User: The target is the phytocyanin domain of early nodulin-like protein 8 from Arabidopsis thaliana, and the binder is an antibody Fv.

Target: TLYKVGDLDAWGIPIDAKVYSKWPKSHSFKIGDSLLFLYPPSEDSLIQVTPSNFKSCNTKDPILYMNDGNSLFNLTQNGTLYFTSANPGHCTKYQKLLVSVGT

Starting binder: VH: QVELVQSGAEVKKPGESLKISCKGSGYTFADYFLGWVRQAPGKGLEWMGIIFPGYSITRYSPSFQGQVTISADKSISTAYLQWSSLKASDTAMYYCATMSTERGAFVYWGQGTLVTVSS VL: DIALTQPASVSGSPGQSITISCTGTSSAKLEDEDVSWYQQHPGKAPKLMIYDDSKRPSGVSNRFSGSKSGNTASLTISGLQAEDEADYYCSSYSRKRSAKVFGGGTKLTVL

Predicted structure:
């Protein structure tokens, strides 16, 4: 299944702090699903980070970096994935997403 | 001391354009959402839309999409609400308000701008 | 379309407690979202009274309290005073609309 991250909120600094903490709860993510992040590429980005950097909002040395404005991420392994923006201030303004992939 | 000061009351005819303003002070204007709320005479509050001035990101209520333009000039800490062609049904009080993402609420409100559109 | 339902009016006598309800719809379910409440006197801008379901901003009397049970939020005003006579609006986030929404408002009359 392809999931548009945030639905109509898309990917960006959310107008409500709980957009990205609550969006995942309405879905059951499994291997074979995909995440689509939609954003203006001149104003935002997508990064995958470690759990500690997610918690601290440290956006240096990300696991993965994309800035194409329509970033597709395929879920290939069970586990927890941590996403945010590399753009300054975006993570601390709650543009951060935790996705748990189950069997 | 956070303050939102709106431009003065307007009396207009249908078909005329209008741009009203909301100037913020006492906080970092570019770092907070600013929303516009309409209240027609004797009616309730309606969310029209919101802007994040730091990135000029706007969102509109479906009822107001294509009907108004929300913009901001962060160099003078001012947001705007604009009509290209007013209708009599646009007669209302218009408020600007800051939205705290952390609180999920409109914390500071401007004094309102009364717009009257009559033929 | 109204996303949040409020009674059109409520009334109470000085010194009594009253409760104003705010019920979510399919467009804005309240069990998952934070609710805020605003007081508006005639001719004045709204004032934030409650945020995050039950928290009061600095300067708001502890006579005002908020709560939420399931899909219904409540604003309770204890020790009712004449100055409490105003319109009251609830507000929340609609995930379906990706938008902030207001209830239709409740007129409180103090008799």
């Amino acid at each position: 299944t392809l999931y548009k991250v945030g639905d109509l909120d898309a990917w960006g600094i959310p107008i409500d702090a709980k957009v990205y903490s609550k969006w995942p709860k309405s879905h059951s993510f499994k291997i074979g699903d995909s995440l689509l992040f939609l954003y203006p590429p001149s104003e935002d980005s997508l990064i995958q980070v470690t759990p500690s950097n997610f918690k601290s909002c440290n956006t240096k040395d990300p696991i993965l970096y994309m800035n194409d404005g329509n970033s597709l991420f395929n879920l290939t392994q069970n586990g927890t994935l941590y996403f945010t923006s590399a753009n300054p201030g975006h993570c601390t303004k709650y543009q951060k997403l935790l996705v748990s992939v189950g069997t | 001391q956070v303050e939102l000061v709106q431009s003065g009351a307007e009396v207009k005819k249908p078909g005329e354009s209008l741009k009203i303003s909301c100037k913020g002070s006492g906080y970092t204007f570019a770092d907070y959402f600013l929303g516009w709320v309409r209240q027609a005479p004797g009616k309730g509050l309606e969310w029209m839309g919101i802007i994040f001035p730091g990135y000029s990101i706007t969102r509109y209520s479906p009822s107001f999409q294509g009907q108004v333009t929300i913009s901001a000039d962060k160099s003078i800490s001012t947001a705007y609400l604009q009509w290209s062609s007013l209708k009599a049904s646009d007669t209302a009080m218009y408020y600007c308000a800051t939205m705290s993402t952390e609180r999920g609420a409109f914390v500071y409100w401007g004094q309102g701008t009364l717009v009257t559109v009559s033929s | 379309d109204i996303a949040l339902t409020q009674p059109a009016s409520v009334s109470g006598s000085p010194g009594q407690s009253i409760t104003i309800s705010c019920t979510g719809t399919s467009s804005a379910k309240l069990e998952d979202e934070d609710v805020s409440w605003y007081q508006q006197h005639p001719g004045k801008a709204p004032k934030l009274m409650i945020y995050d379901d039950s928290k009061r901003p600095s300067g708001v009397s502890n006579r005002f309290s908020g709560s939420k049970s399931g899909n219904t939020a409540s604003l309770t005003i204890s020790g009712l005073q004449a100055e409490d006579e105003a319109d009251y609006y609830c507000s929340s986030y609609s995930r379906k609309r990706s938008a902030k929404v207001f209830g239709g408002g409740t007129k409180l009359t103090v008799l």

Where is the site?

Expert: It spans the target's loop residues Leu8, Asp9, Ile13 to Lys18, Pro88 to His90, Lys93 and Tyr94, plus helical Val19, Lys22 and Trp23. Numbering is sequential along each chain, rather than by an antibody scheme. All structures and binding effects here are model predictions, not experimental findings.

User: Is heavy-chain Phe33→Trp/Thr101→Gln likely to gain or lose affinity?

Expert: A large gain is predicted, making this the baseline for the next round. Trp33 keeps the old ring's contacts with target Ile13, Pro14 and Ile15 and adds a hydrogen bond to Pro14's backbone. Where threonine rested against target Ala17 and Tyr94, the longer glutamine hydrogen-bonds to the backbones of Pro14 and Lys93. This round cannot divide the credit.

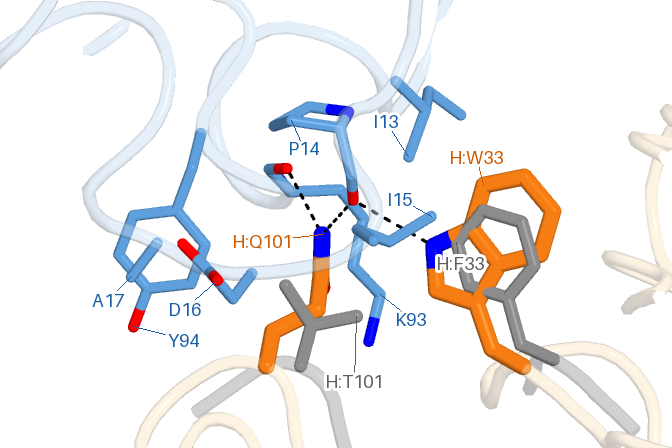
Heavy-chain Phe33→Trp/Thr101→Gln, with old side chains gray, new ones orange, and target Ile13 to Ala17, Lys93 and Tyr94 blue. Each close-up shows one of several predicted models, with close polar atoms joined by dashes; the discussion ignores those that don't recur across predictions.

User: In what direction, if any, would heavy-chain Arg103→Lys move binding?

Expert: Predicted binding stays put, and so does the baseline. Neither side chain makes lasting contact with the target.

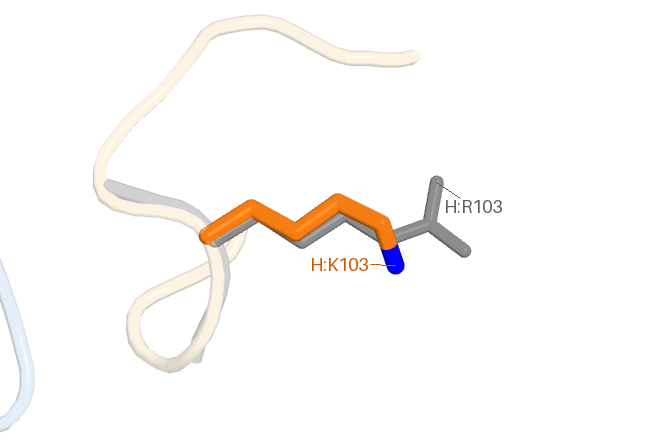
Heavy-chain Arg103→Lys, with no target residue close enough to draw.

User: Determine whether binding rises after light-chain Glu33→Asn/Arg95→Tyr.

Expert: No, modelled binding stays flat, and the baseline stands. Asn33 gives up a salt bridge to target Lys22, while Tyr95, replacing a loosely engaged arginine, hydrogen-bonds to target Asp16 and lies against Val19 and Lys22. Loss and gain may cancel.

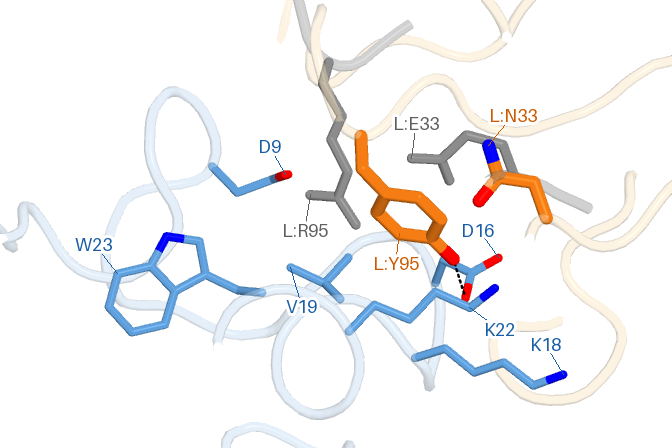
Light-chain Glu33→Asn/Arg95→Tyr near target Asp16, Val19 and Lys22.

User: What would you expect heavy-chain Trp33→Leu to do to binding?

Expert: Probably nothing, the predictions say, so tryptophan stays. Leucine loses target Ile13 and Pro14, including the backbone hydrogen bond, but still meets Ile15. That hydrophobic contact may be what this position mainly needs.

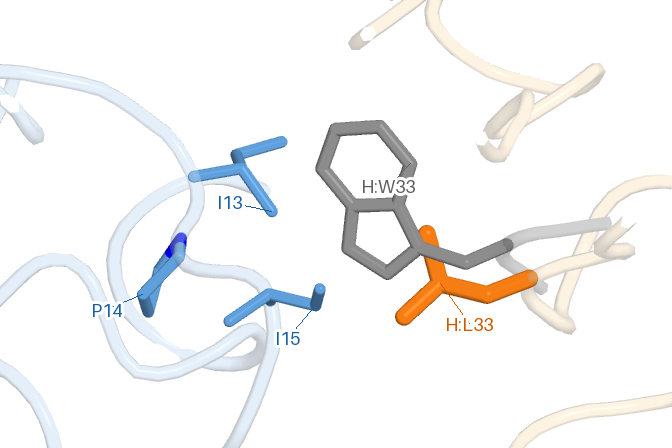
Heavy-chain Trp33→Leu beside target Ile13, Pro14 and Ile15.

User: Could heavy-chain Tyr55→Gln/Arg59→Asn cost the binder some grip?

Expert: Yes, the predicted grip loosens, and the pair is dropped. Tyr55 lay against target Ile13 and His90 and hydrogen-bonded to Pro88's backbone; glutamine only grazes them. Neutral Asn59 loses the salt bridge to target Asp9. Either loss could matter.

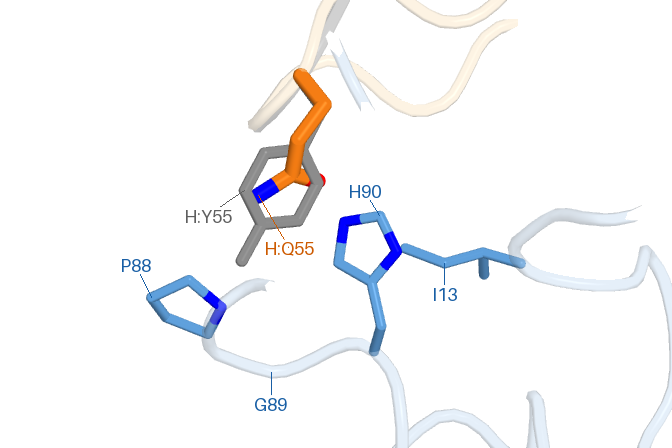
Heavy-chain Tyr55→Gln beside target Ile13 and Pro88 to His90.

User: Tell me plainly whether heavy-chain Phe52→Leu helps or harms binding.

Expert: It helps in the model and joins the baseline. Leucine keeps target Ile13 but releases Lys93, which heavy-chain Tyr55 now touches, while heavy-chain Ile50 reaches target Ile15. The smaller side chain may let its neighbours settle closer.

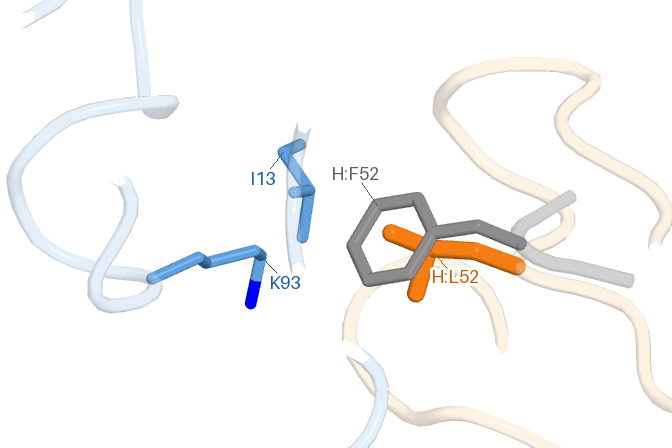
Heavy-chain Phe52→Leu with target Ile13 and Lys93.

User: Assess whether light-chain Lys100→Tyr is likely to gain or lose affinity.

Expert: It is predicted to gain, and is carried forward. Lysine touched target Ile15, whereas tyrosine has no persistent contact. The benefit may be indirect, since heavy-chain Met99 now meets target Ile15 and light-chain Tyr93 meets target Asp16.

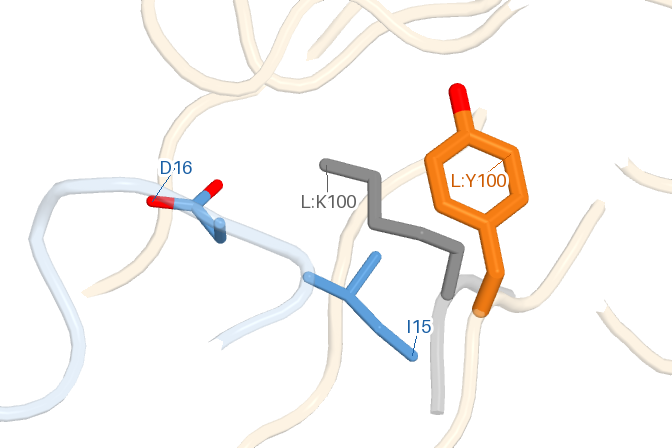
Light-chain Lys100→Tyr near target Ile15 and Asp16.

User: Which way, if any, would heavy-chain Trp33→Ile/light-chain Tyr93→Phe move binding?

Expert: Downward, by prediction, so the baseline holds. Ile33 loses tryptophan's hydrogen bond and only brushes target Pro14 and Ile15. Phe93 preserves the ring contacts but lacks the hydroxyl that bonded to target Asp9. Both could contribute.

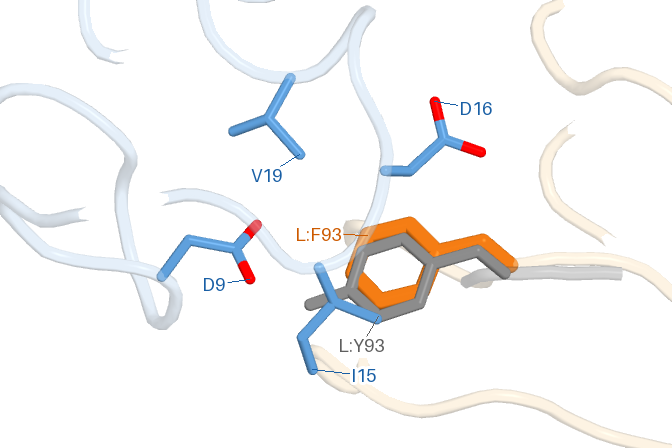
Light-chain Tyr93→Phe among target Asp9, Ile15, Asp16 and Val19.

User: Does binding rise after heavy-chain Asp31→Glu/Gln101→Trp?

Expert: No, computed binding falls sharply, and neither is kept. Glu31 adds a salt bridge to target Lys93, but Trp101, though still against target Ala17, Lys93 and Tyr94, loses glutamine's hydrogen bonds to the backbone. Bulk seems a poor substitute for those bonds, although the replacements are not separated.

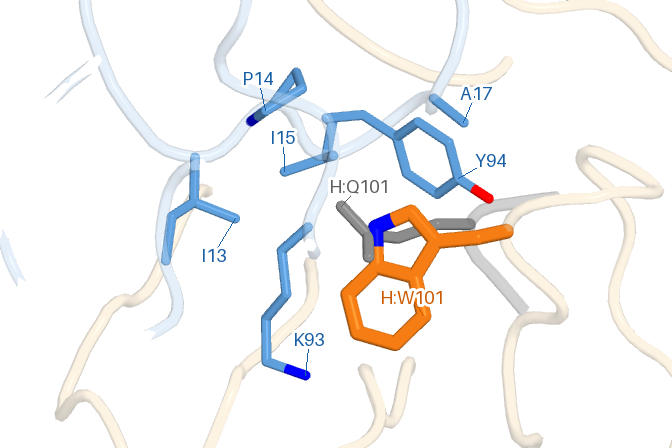
Heavy-chain Gln101→Trp near target Pro14, Ala17, Lys93 and Tyr94.

User: What should light-chain Asp32→Tyr do to binding strength, if anything?

Expert: It is expected to weaken it, so aspartate stays. Both residues bond to target Lys22 through their backbone, which leaves the drop unexplained. Negative charge may be useful near target Lys18 and Lys22.

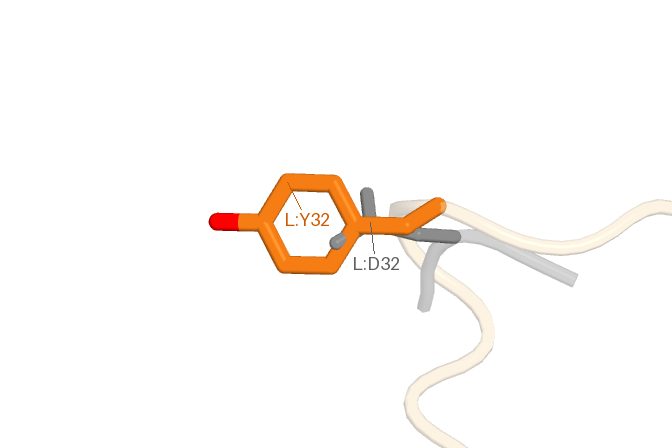
Light-chain Asp32→Tyr, with no target residue drawn.

User: Could heavy-chain Trp33→Met/light-chain Tyr93→Leu cost some grip?

Expert: Yes, the modelled grip loosens greatly, and the baseline remains. Each new side chain touches only target Ile15. Leucine was tolerated at heavy-chain 33 with that same contact, so suspicion falls on removing light-chain Tyr93, which bonded to target Asp9 and covered Asp16 and Val19. That remains an inference.

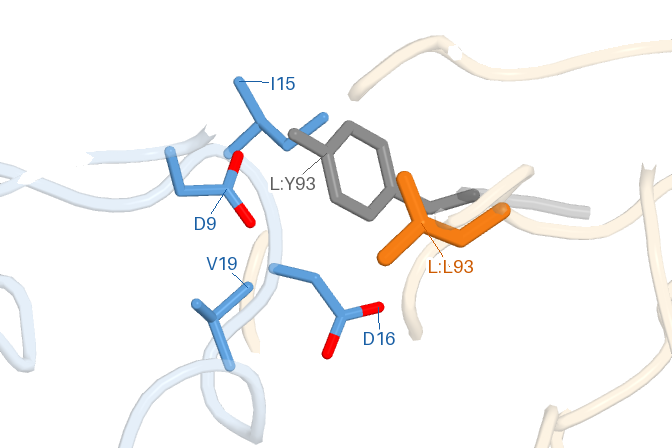
Light-chain Tyr93→Leu with target Asp9, Ile15, Asp16 and Val19.

User: Does heavy-chain Gln101→Thr help or harm?

Expert: It harms predicted binding, so glutamine is retained. Threonine keeps the backbone-to-backbone bond with target Ala17 but appears too short to reach the backbones of Pro14 and Lys93. Heavy-chain Trp33 also loses target Ile13 and Pro14. This round isolates glutamine's value.

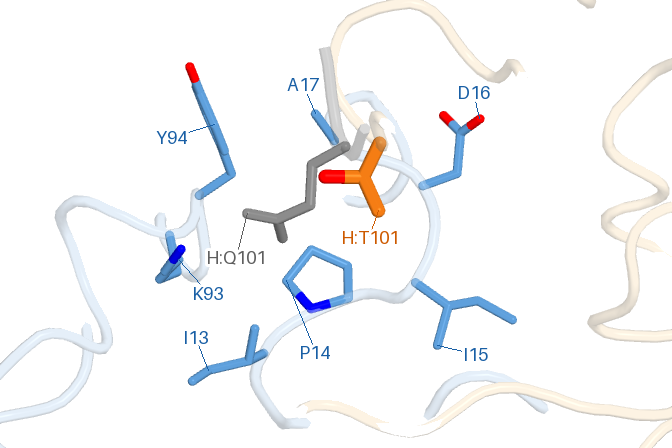
Heavy-chain Gln101→Thr beside target Ile13 to Ala17, Lys93 and Tyr94.

User: Is heavy-chain Glu102→Trp/Gly104→Asn likely to gain or lose affinity?

Expert: A large loss is predicted, and the pair is discarded. Glu102 hydrogen-bonded to target Tyr94, and Gly104 skimmed target Asp16. Larger residues may crowd this binder loop, but the variant cannot be placed reliably on the target, so its contacts are uncertain.

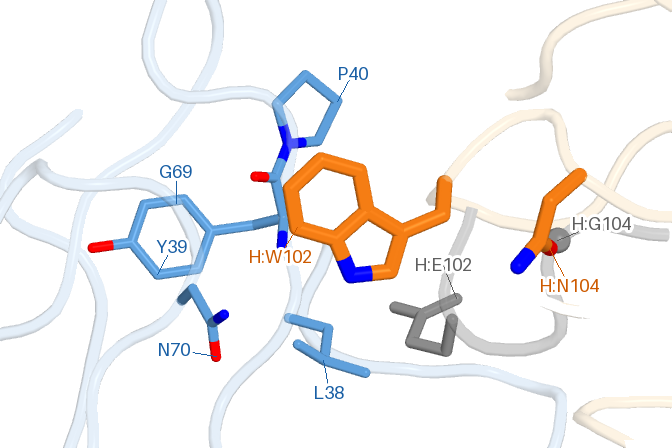
Heavy-chain Glu102→Trp/Gly104→Asn, with the old binder overlaid on the new pose, near target Leu38 to Pro40, Gly69 and Asn70.

User: In what direction would heavy-chain Arg59→Trp/light-chain Arg97→Met move binding, if at all?

Expert: Steeply downward in the model, leaving the baseline unchanged. Trp59 touches target Asp9 and Ile15 but cannot replace arginine's salt bridge to Asp9. Light-chain 97 hardly reaches target Leu8 either way, so the heavy-chain replacement is the likelier, though unproven, cause.

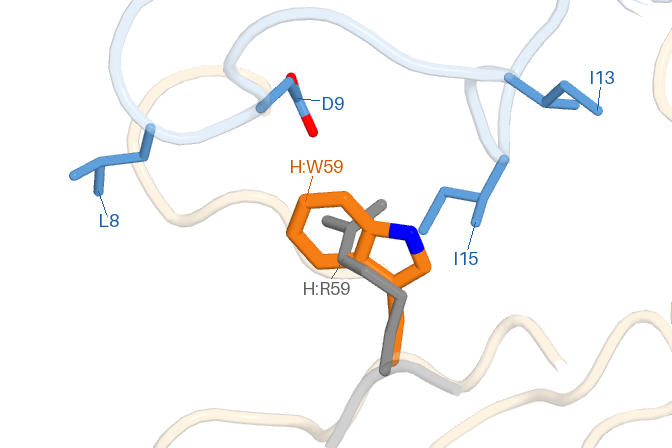
Heavy-chain Arg59→Trp near target Leu8, Asp9, Ile13 and Ile15.

User: Determine whether binding rises after heavy-chain Ile57→Phe/light-chain Ser98→Lys.

Expert: No, it is predicted to fall a long way, and both are set aside. Phe57 loses isoleucine's close fit to target Ile13. Lys98 still touches target Leu8 but, despite its complementary charge, forfeits serine's hydrogen bond to Asp9. Either may be too large.

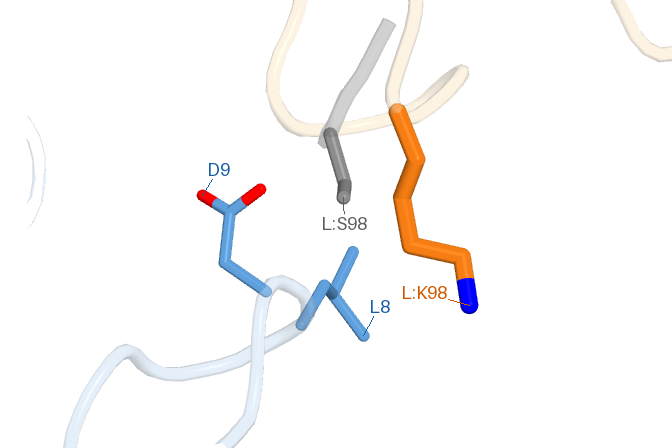
Light-chain Ser98→Lys beside target Leu8 and Asp9.

User: What would you expect from light-chain Arg95→Tyr/Arg97→Ala?

Expert: Little change in computed binding, and none to the baseline. Tyr95 removes a positive charge beside target Lys22 and hydrogen-bonds to Asp16, but light-chain Glu33 and Asp34 lose their salt bridges to that lysine, perhaps offsetting the benefit. Light-chain 97 remains peripheral.

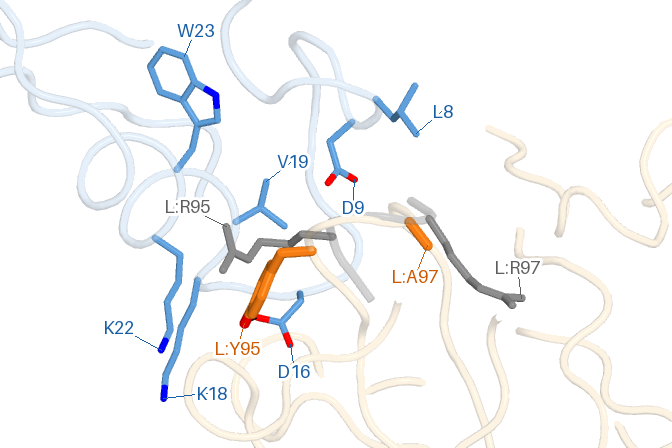
Light-chain Arg95→Tyr/Arg97→Ala near target Leu8, Asp16, Lys18, Val19 and Lys22.

User: Could heavy-chain Trp33→Leu cost the current baseline some grip?

Expert: No, the predicted grip again stays about as before, and tryptophan remains. Leucine gives up target Ile13 and Pro14 while holding Ile15, suggesting once more that tryptophan's hydrogen bond is dispensable.

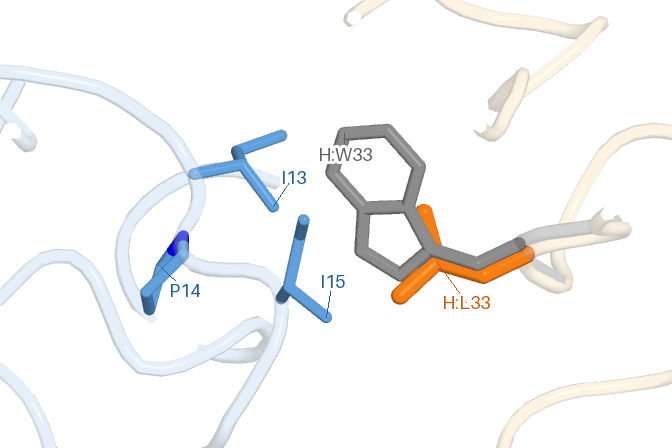
Heavy-chain Trp33→Leu with target Ile13, Pro14 and Ile15.

User: Tell me plainly whether heavy-chain Thr58→Ile/light-chain Lys29→Pro helps or harms.

Expert: It helps predicted binding slightly and becomes the baseline. Neither position holds a steady contact with the target before or after, so contacts do not explain the gain.

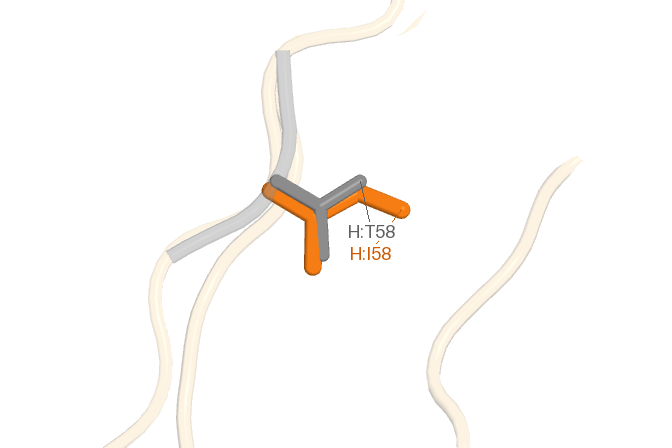
Heavy-chain Thr58→Ile, with no target residue close enough to draw.

User: Which design ranks highest overall?

Expert: The one carrying heavy-chain Phe33→Trp/Phe52→Leu/Thr58→Ile/Thr101→Gln and light-chain Lys29→Pro/Lys100→Tyr. It is predicted to bind far better than the start, with a confidently modelled interface.

Its sequence: VH: QVELVQSGAEVKKPGESLKISCKGSGYTFADYWLGWVRQAPGKGLEWMGIILPGYSIIRYSPSFQGQVTISADKSISTAYLQWSSLKASDTAMYYCATMSQERGAFVYWGQGTLVTVSS VL: DIALTQPASVSGSPGQSITISCTGTSSAPLEDEDVSWYQQHPGKAPKLMIYDDSKRPSGVSNRFSGSKSGNTASLTISGLQAEDEADYYCSSYSRKRSAYVFGGGTKLTVL

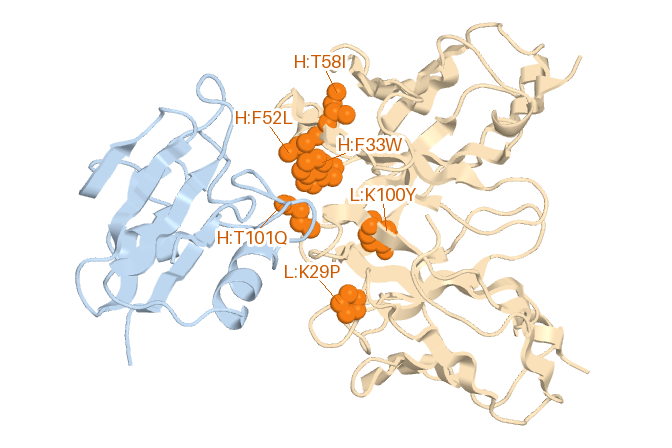
The whole final complex, with the target pale blue, the binder pale orange and side chains that differ from the start as orange spheres.

User: What does this target want from a binder?

Expert: The predictions favor hydrophobic cover over target Ile13 and Ile15, with tryptophan or leucine at heavy-chain 33 and leucine over phenylalanine at heavy-chain 52. Beside that patch, they favor glutamine at heavy-chain 101, whose amide reaches the target's backbone. Light-chain Tyr100 and Asp32 are also preferred, for less obvious reasons.

Paired replacements suggest, less firmly, keeping heavy-chain Arg59 and the hydroxyls of light-chain Tyr93 and Ser98 around target Asp9, and heavy-chain Tyr55 and Ile57 against target Ile13. Acidic light-chain residues complement target Lys18 and Lys22, while heavy-chain 103 and light-chain 95 and 97 appear more tolerant.

The predictions disfavor stripping target Asp9 of its polar partners, trading the amide of heavy-chain Gln101 for a short or aromatic side chain, and enlarging heavy-chain 102 and 104 together.